# Editing a minibinder against a YhcG N-terminal domain protein

A tryptophan near the end of a target helix is the landmark of this site, with aliphatic, aromatic and basic binder side chains gathered around it. The target is a YhcG N-terminal domain-containing protein from Micrococcaceae, possibly a single domain of it, and the binder is an 89-residue helical miniprotein. All structures and binding outcomes here are model predictions, and experiments might show otherwise.

Target sequence: MSQIERDLPADYSDALLTLKELIHGAQHRAQRMVNTAMVELYWNIGRIILERQAGQPWGSKVFDRIARDLRAEFPHMKGFSRTNLYNMRAFAEAWGWLGPFKQSSSYAIAN

Starting binder: MKPVTEKDREKYQKIINNSVKPEQEAVGKKVEKEKKEIKELAEKATEEEKEEVEELEEKLDEKIGNFTAYLAKKRIKLIKKLKKAHLAQ

Folding the sequences together gives this model.
């Protein structure tokens, strides 16, 4: 096992794959990822992060790595900074009081 | 402790989303116009101009990301206010 794998949570590869699939799905359904659809994507990314952190604390190095890996997969999407990933998590945590974030067809299709 | 009902959740989501909707729509139209302009420039770009077009695309993506974060933060503030008011009933 490489030293890099020892520095990452046990579920990192699965969490990253889940995020990639979510983002690919959103891109395929909408021709435009404009402001109205981007907030729902923000919520879903944050929700996945919250669920994965429930049993494994993620530090700043994990968020830096997620940011790097997502930017490599989606080079045209510049909103994947470590800071924005923390913001996505905070949004999903706060919104959890209200249940799922309602965004019409794109959310319903992704599930 | 006052439970939140599904009807409460629907009401609160509507209040929050309607509060941000005018600004979100105005910025959305501006983004769509800017994307179209950059696409037209990219189609006509000389080899020298390709880096400039890429810089415009990167700046627009950054603006979209920053605005999305702003909208999310605005929603968080509204959630906190509504939650506080709901629990005070």
């Amino acid at each position: 096992m490489s030293q890099i794998e020892r520095d990452l949570p046990a579920d990192y590869s699965d969490a990253l794959l889940t995020l990639k699939e979510l983002i690919h799905g959103a891109q395929h359904r909408a021709q435009r990822m404009v402001n109205t659809a981007m907030v729902e994507l923000y919520w879903n990314i944050g929700r996945i992060i919250l669920e994965r952190q429930a049993g494994q604390p993620w530090g700043s190095k994990v968020f830096d790595r997620i940011a790097r890996d997502l930017r490599a997969e989606f080079p045209h999407m510049k909103g994947f900074s470590r800071t924005n990933l923390y913001n996505m998590r905070a949004f999903a945590e706060a919104w959890g009081w209200l249940g799922p974030f309602k965004q019409s067809s794109s959310y319903a299709i992704a599930n | 402790m006052k439970p939140v009902t599904e009807k409460d959740r629907e009401k609160y989501q509507k209040i929050i989303n309607n509060s941000v909707k005018p600004e979100q729509e105005a910025v959305g139209k501006k983004v769509e116009k800017e994307k179209k302009e950059i696409k037209e420039l990219a189609e006509k770009a000389t080899e020298e101009e390709k880096e400039e077009v890429e810089e415009l695309e990167e700046k627009l993506d950054e603006k979209i990301g920053n605005f999305t974060a702003y909208l999310a933060k605005k929603r968080i503030k509204l959630i906190k206010k509504l939650k506080k008011a709901h629990l005070a009933q």

The landmark is target Trp97. The binder's first helix lies against it and its neighbours Trp95 and Leu98, while the second runs from target Lys78 across Val39, Tyr42 and Phe91 to Trp97. Each variant is made from the best design so far, called the parent, and compared with it.

## Variant 1: Y12I, D61L, H86F

In the parent, binder Tyr12 rests against target Trp97 and Leu98, binder Asp61 against target Lys78, and binder His86 against target Trp97. Judged against the parent, these edits confer greatly diminished predicted binding.

The variant cannot be placed reliably on the target, so there are no new contacts to read. Altering two neighbours of the tryptophan may disturb its seat, and leucine removes a negative charge beside a target lysine, but the effects cannot be separated. The parent stays.

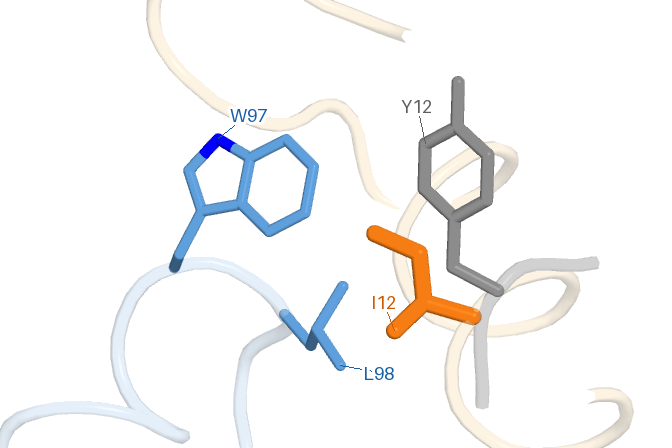
Y12I laid onto the parent's pose beside target Trp97 and Leu98, with the old side chain gray, the new one orange and target residues blue. The close-ups each come from a single predicted structure, whose polar contacts are dashed; the text counts only contacts that most of the models share.

## Variant 2: R75D

Binder Arg75, on the second helix, lies against target Phe91, Trp95 and Phe101. Predicted binding with R75D worsens, and the edit is dropped.

Aspartate keeps target Phe91 and hydrogen bonds to Tyr107, but no longer reaches Trp95 or Phe101. Binder Arg9 and Gln13 also lose their hydrogen bonds to the target backbone. A long cationic side chain probably suits these electron-rich aromatic rings better than a short anionic one.

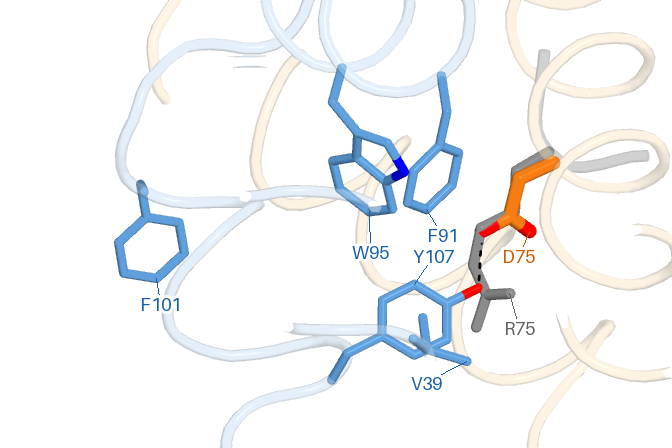
R75D with target Val39, Phe91, Trp95, Phe101 and Tyr107.

## Variant 3: Q13R

Binder Gln13, on the first helix, touches target Trp95, Leu98 and Lys102 and hydrogen bonds to the Leu98 backbone. If Q13R is applied, binding is predicted to go up, and this variant becomes the parent.

Arginine keeps the hydrogen bond and the contacts with target Trp95 and Leu98, but leaves Lys102. Farther away, target Tyr42 trades its contact with binder Ala72 for a hydrogen bond to the backbone of binder Gly65. A cation beside the tryptophan may help, though the local contacts do not clearly explain the gain.

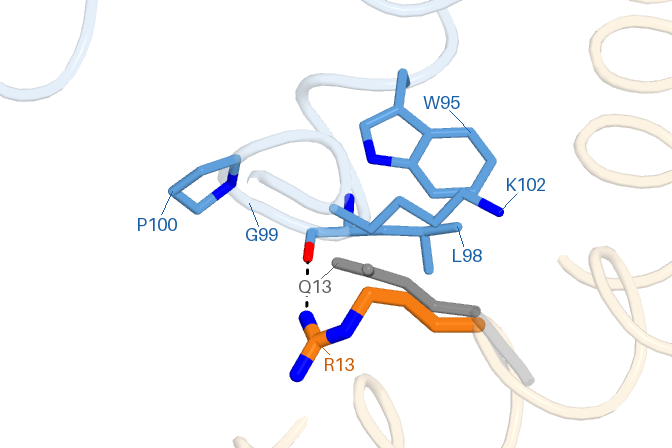
Q13R with target Trp95, Leu98, Gly99, Pro100 and Lys102.

## Variant 4: K73R

Binder Lys73, on the second helix, only grazes target Asn87. Judged against the parent, K73R confers essentially no change in predicted binding.

Arginine is just as peripheral, so the swap seems to preserve the charge without adding an interaction. It is not carried forward.

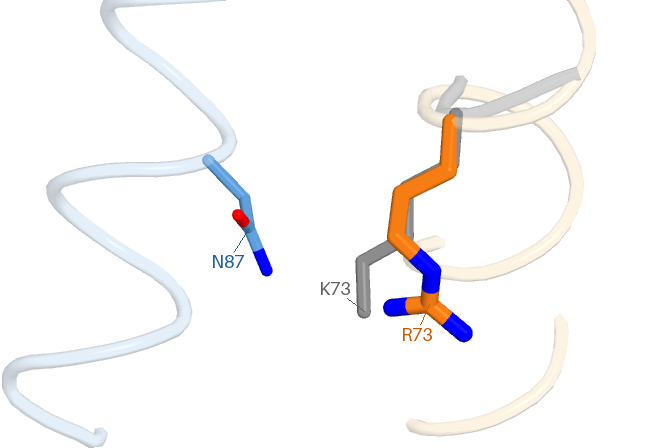
K73R beside target Asn87.

## Variant 5: R9Q, I16A, K83R

Binder Arg9 hydrogen bonds to the backbone of target Trp97 and touches Leu98. Binder Ile16 sits against target Trp95, and binder Lys83 against target Trp97. Modelled binding with these edits worsens sharply, so the parent stands.

No dependable bound arrangement emerges. Shortening binder residues 9 and 16 could remove both a polar anchor and nonpolar cover around the tryptophans, but no single edit can be blamed.

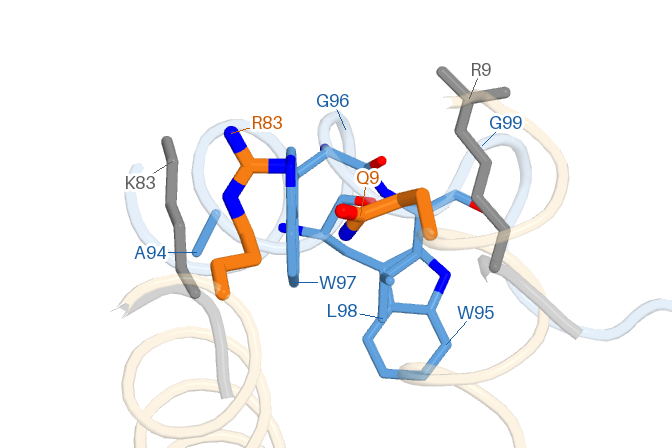
R9Q and K83R laid onto the parent's pose, with target residues Ala94 through Gly99.

## Variant 6: K35R

Binder Lys35, on the first helix, makes only glancing contact with target Ala30 and Val34. With K35R applied, binding is expected to go up, and the edit is kept.

The arginine lies along target Arg32 and hydrogen bonds to its backbone. Binder Asp61 also gains a salt bridge to that residue, and binder Phe67 meets target Val34. Closer engagement of this loop apparently outweighs the cost of bringing two positive charges together.

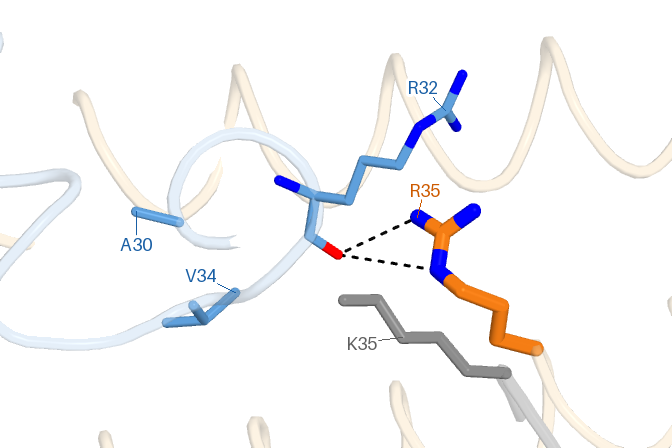
K35R with target Ala30, Arg32 and Val34.

## Variant 7: V4I, G65A, A72I

Binder Val4, in the opening loop, touches target Trp97. On the second helix, the backbone of binder Gly65 hydrogen bonds to target Tyr42, and binder Ala72 touches target Phe91. Relative to the parent, the edits confer improved predicted binding, and all three are carried forward.

Binder Ile4 stays on the tryptophan, while binder Ala65 and Glu58 contact target Lys78. Binder Ile72 now spans target Tyr42, Asn87, Met88 and Phe91. Filling that largely nonpolar hollow is a plausible source of the gain, and alanine generally favors a helix more than glycine does, but neither contribution is isolated.

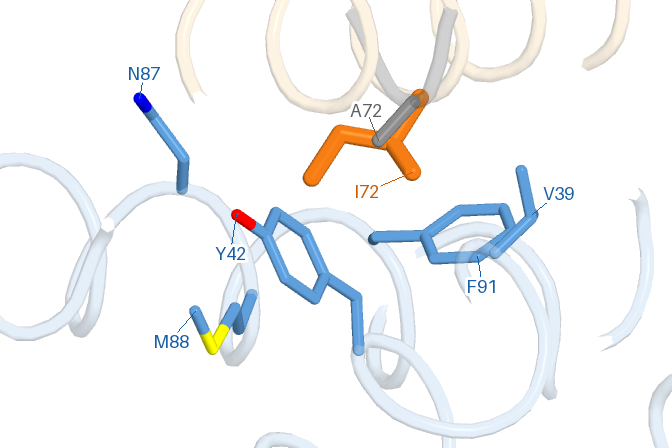
A72I among target Val39, Tyr42, Asn87, Met88 and Phe91.

## Variant 8: R13K, L71Y, K73Y

Binder Arg13 contacts target Trp95 and Leu98, with a hydrogen bond to the latter's backbone. Binder Leu71 rests on target Val39, and binder Lys73 skims target Asn87. Computed binding with these edits holds about level, and the parent is retained.

Lysine reproduces the arginine's contacts, suggesting that either long cation serves at position 13. Binder Tyr71 shifts to target Val34, and binder Tyr73 finds no lasting partner. Binder Arg75 picks up target Val39 but loses Phe101, so gains and losses may cancel.

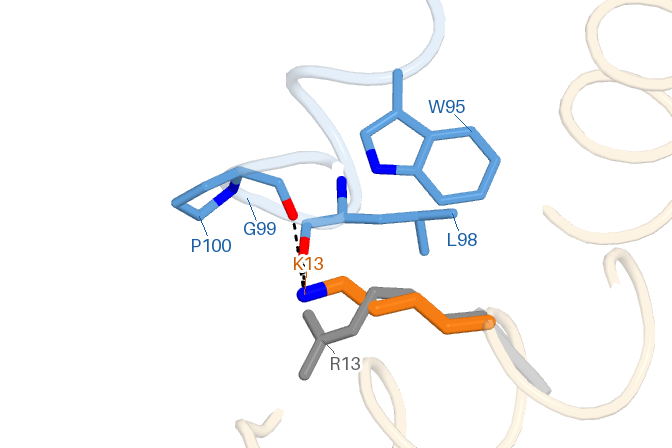
R13K with target Trp95, Leu98, Gly99 and Pro100.

## Variant 9: G28R

Binder Gly28, on the first helix, is just within reach of target Val34. If G28R is applied, predicted binding stays roughly flat.

Arginine makes fuller contact with the valine but forms no hydrogen bond or salt bridge to the target. There seems to be room here with little to gain from filling it, and the edit is left behind.

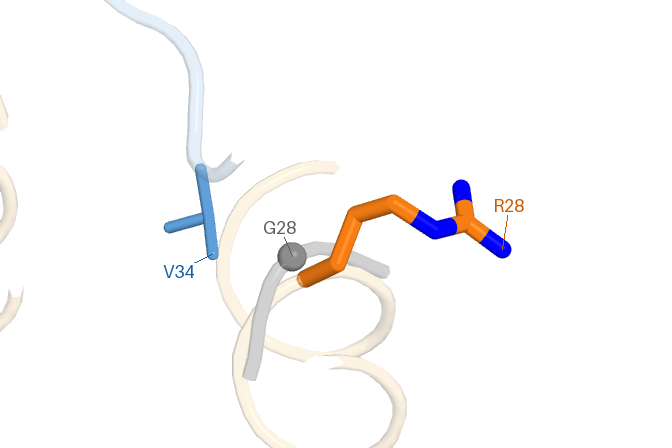
G28R beside target Val34.

## Variant 10: Q24N

Binder Gln24, on the first helix, touches target Asn35 and hydrogen bonds to target Thr36. Against the parent, Q24N confers diminished predicted binding, so glutamine stays.

Asparagine remains against target Asn35, with a backbone hydrogen bond, but the bond to Thr36 is gone. Binder Ile72 also trades target Tyr42 for Val39, and binder Arg75 loses target Trp95. The amide, one methylene shorter, probably cannot reach its old partner.

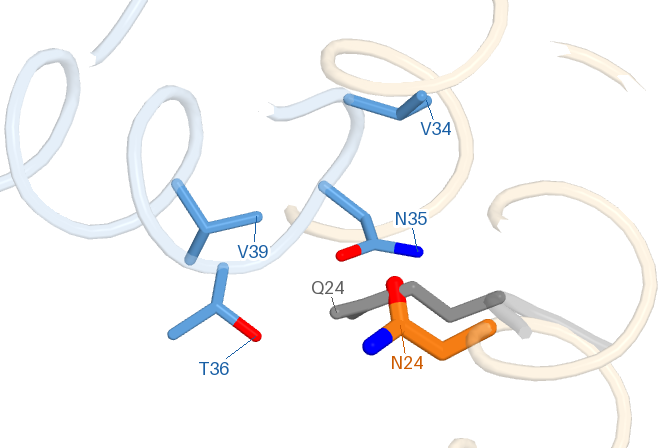
Q24N with target Val34, Asn35, Thr36 and Val39.

## Variant 11: I72W

Binder Ile72 occupies the hollow formed by target Tyr42, Asn87, Met88 and Phe91. Predicted binding with I72W worsens greatly, and the edit is discarded.

Tryptophan keeps those partners and adds target Asn84, yet binder Thr68 loses target Met38 and Val39, and binder Leu71 also leaves Val39. The bulky ring likely props the helix away from the target. A residue can gain contacts while costing its neighbours theirs.

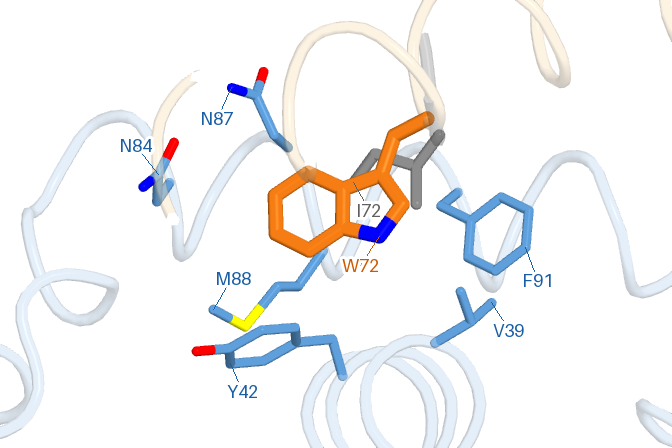
I72W among target Val39, Tyr42, Asn84, Asn87, Met88 and Phe91.

## Variant 12: D61S, A65F, L71Y

Binder Asp61 forms a salt bridge with target Arg32 and, like binder Ala65, touches target Lys78. Binder Leu71 meets target Val39. With these edits applied, binding is predicted to go down, and none is kept.

Serine hydrogen bonds to the backbone of target His76 and Lys78, and phenylalanine spreads over target Met38, Tyr42 and Met77 through Gly79. However, the salt bridge disappears and binder Tyr71 has no stable contact. Binder Gln24 loses its bond to target Thr36, and binder Arg75 leaves target Trp95 and Phe101. The local gains may come at the expense of the wider fit.

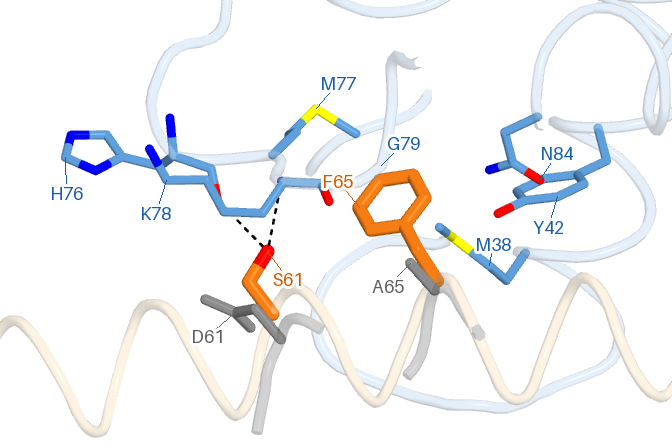
A65F and D61S with target Met38, Tyr42, His76 through Gly79, and Asn84.

## Variant 13: N17H, F67L, R75D

Binder Asn17 brushes target Trp95 and Phe101, binder Phe67 touches target Val34, and binder Arg75 lies across target Phe91, Trp95 and Phe101. Compared with the parent, the edits confer diminished modelled binding and are dropped.

Neither histidine nor leucine holds a target contact, and aspartate retains only target Phe91. This agrees with the result for R75D alone, although the other edits may contribute.

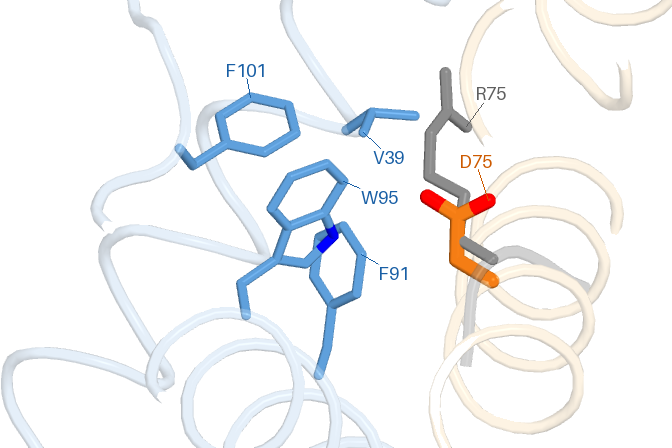
R75D with target Val39, Phe91, Trp95 and Phe101.

## Variant 14: R35W

In this parent, binder Arg35 touches target Met33 and hydrogen bonds to the backbone of target Arg32, close to that residue's positive charge. Predicted binding with R35W holds about steady, and arginine stays.

Tryptophan lies against target Arg32, giving up the hydrogen bond but also removing the repulsion. Both large side chains engage a loop that lysine scarcely reaches, so contact may matter more here than charge.

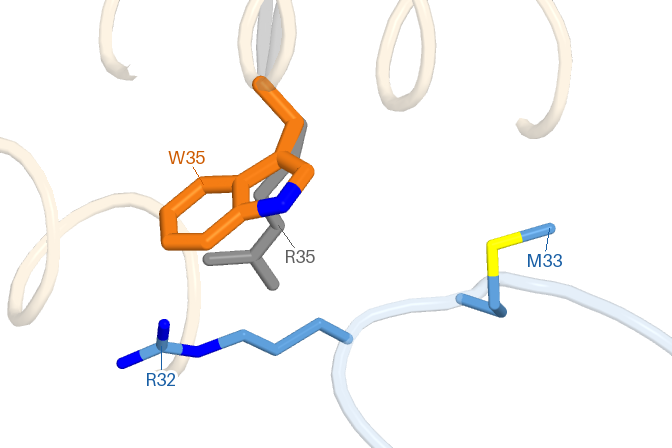
R35W with target Arg32 and Met33.

## Variant 15: I4V, R13Y, I79F

Binder Ile4 touches target Trp97, binder Arg13 meets target Trp95 and bonds to the Leu98 backbone, and binder Ile79 sits on target Ala94 and Trp95. If these edits are applied, computed binding goes down, so the parent remains.

Valine keeps its contact, and phenylalanine extends to target Trp97 and Leu98. Tyrosine hydrogen bonds to target Trp95 and touches Phe101 but abandons Leu98. Binder Arg75 loses Trp95 and Phe101 on the target, and binder Arg9 moves its backbone bond from target Trp97 to Leu98. The added rings may displace useful interactions, with the blame unresolved.

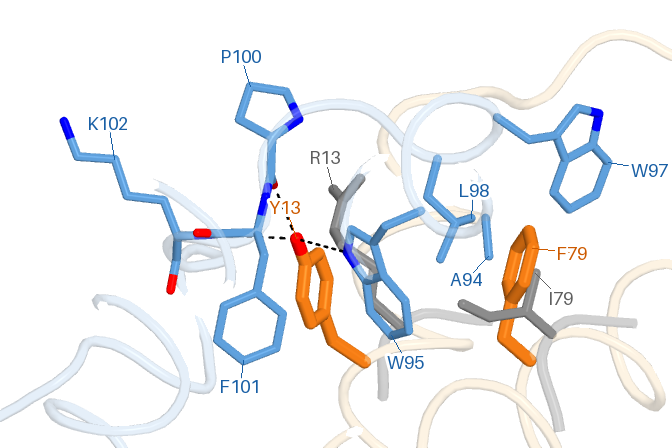
R13Y and I79F with target Ala94, Trp95, Trp97, Leu98 and Phe101.

## Variant 16: R13L, I64Y, A69V

Binder Arg13 holds target Trp95 and Leu98, binder Ile64 lies along target Arg32, Met33 and Val34, and binder Ala69 lightly meets target Tyr42, Asn84 and Asn87. Predicted binding with these edits worsens, and they are not adopted.

Leucine touches only target Trp95 and has no side-chain hydrogen bond donor. Tyrosine makes only faint contact with the target loop, while valine reaches target Asn84. Binder Ile16 and Arg75 both lose target Trp95. Looser contact at both ends of the site is a likely explanation.

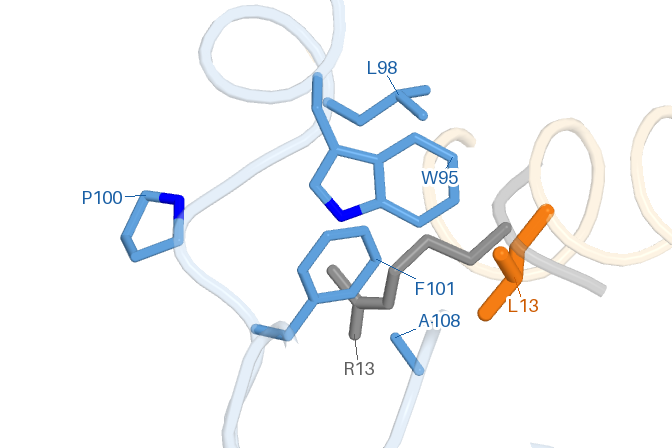
R13L with target Trp95, Leu98, Pro100, Phe101 and Ala108.

## The resulting design: V4I, Q13R, K35R, G65A, A72I

The best design overall is variant 7, which inherits Q13R and K35R. It is predicted to bind far better than the starting binder, and its interface is modelled with confidence.

Final binder: MKPITEKDREKYRKIINNSVKPEQEAVGKKVEKERKEIKELAEKATEEEKEEVEELEEKLDEKIANFTAYLIKKRIKLIKKLKKAHLAQ

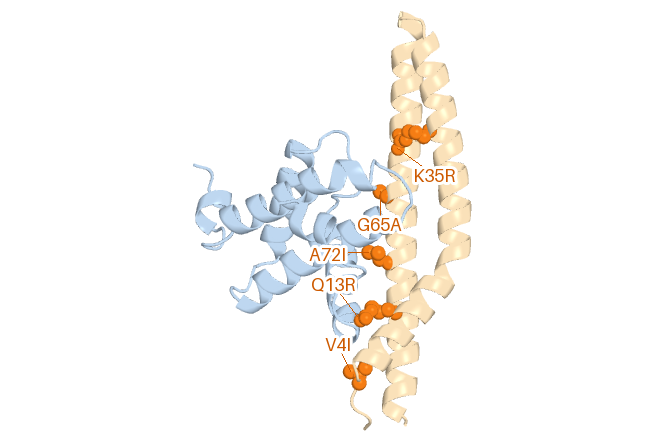
The whole final complex, with the target pale blue, the binder pale orange and side chains that differ from the start as orange spheres.

## What this target wants from a binder

Around target Trp95, Trp97 and Leu98, the predictions favor keeping the cover supplied by binder Ile4, Tyr12, Ile16, Ile79, Lys83 and His86, though the evidence comes from combined edits. They also favor long cationic side chains nearby: binder Arg9 and arginine or perhaps lysine at position 13 to bond with the target backbone, and binder Arg75 to lie against the aromatic rings.

In the middle, they favor a medium-sized hydrophobic residue such as isoleucine at binder position 72, with binder Thr68 and Leu71 seated on target Val39 and a small residue at binder position 65. Along the target stretch from Arg32 to Thr36, the preferred binder offers glutamine's reach at 24, arginine or tryptophan at 35, an acid at 61, and nonpolar contact from Ile64 and Phe67. Binder positions 28 and 73 appear tolerant of the edits tried.

The predictions disfavor aspartate at binder position 75, tryptophan at 72 and a shortened amide at 24. More broadly, they argue against bulky replacements that win contacts locally while pulling the rest of the binder off its partners.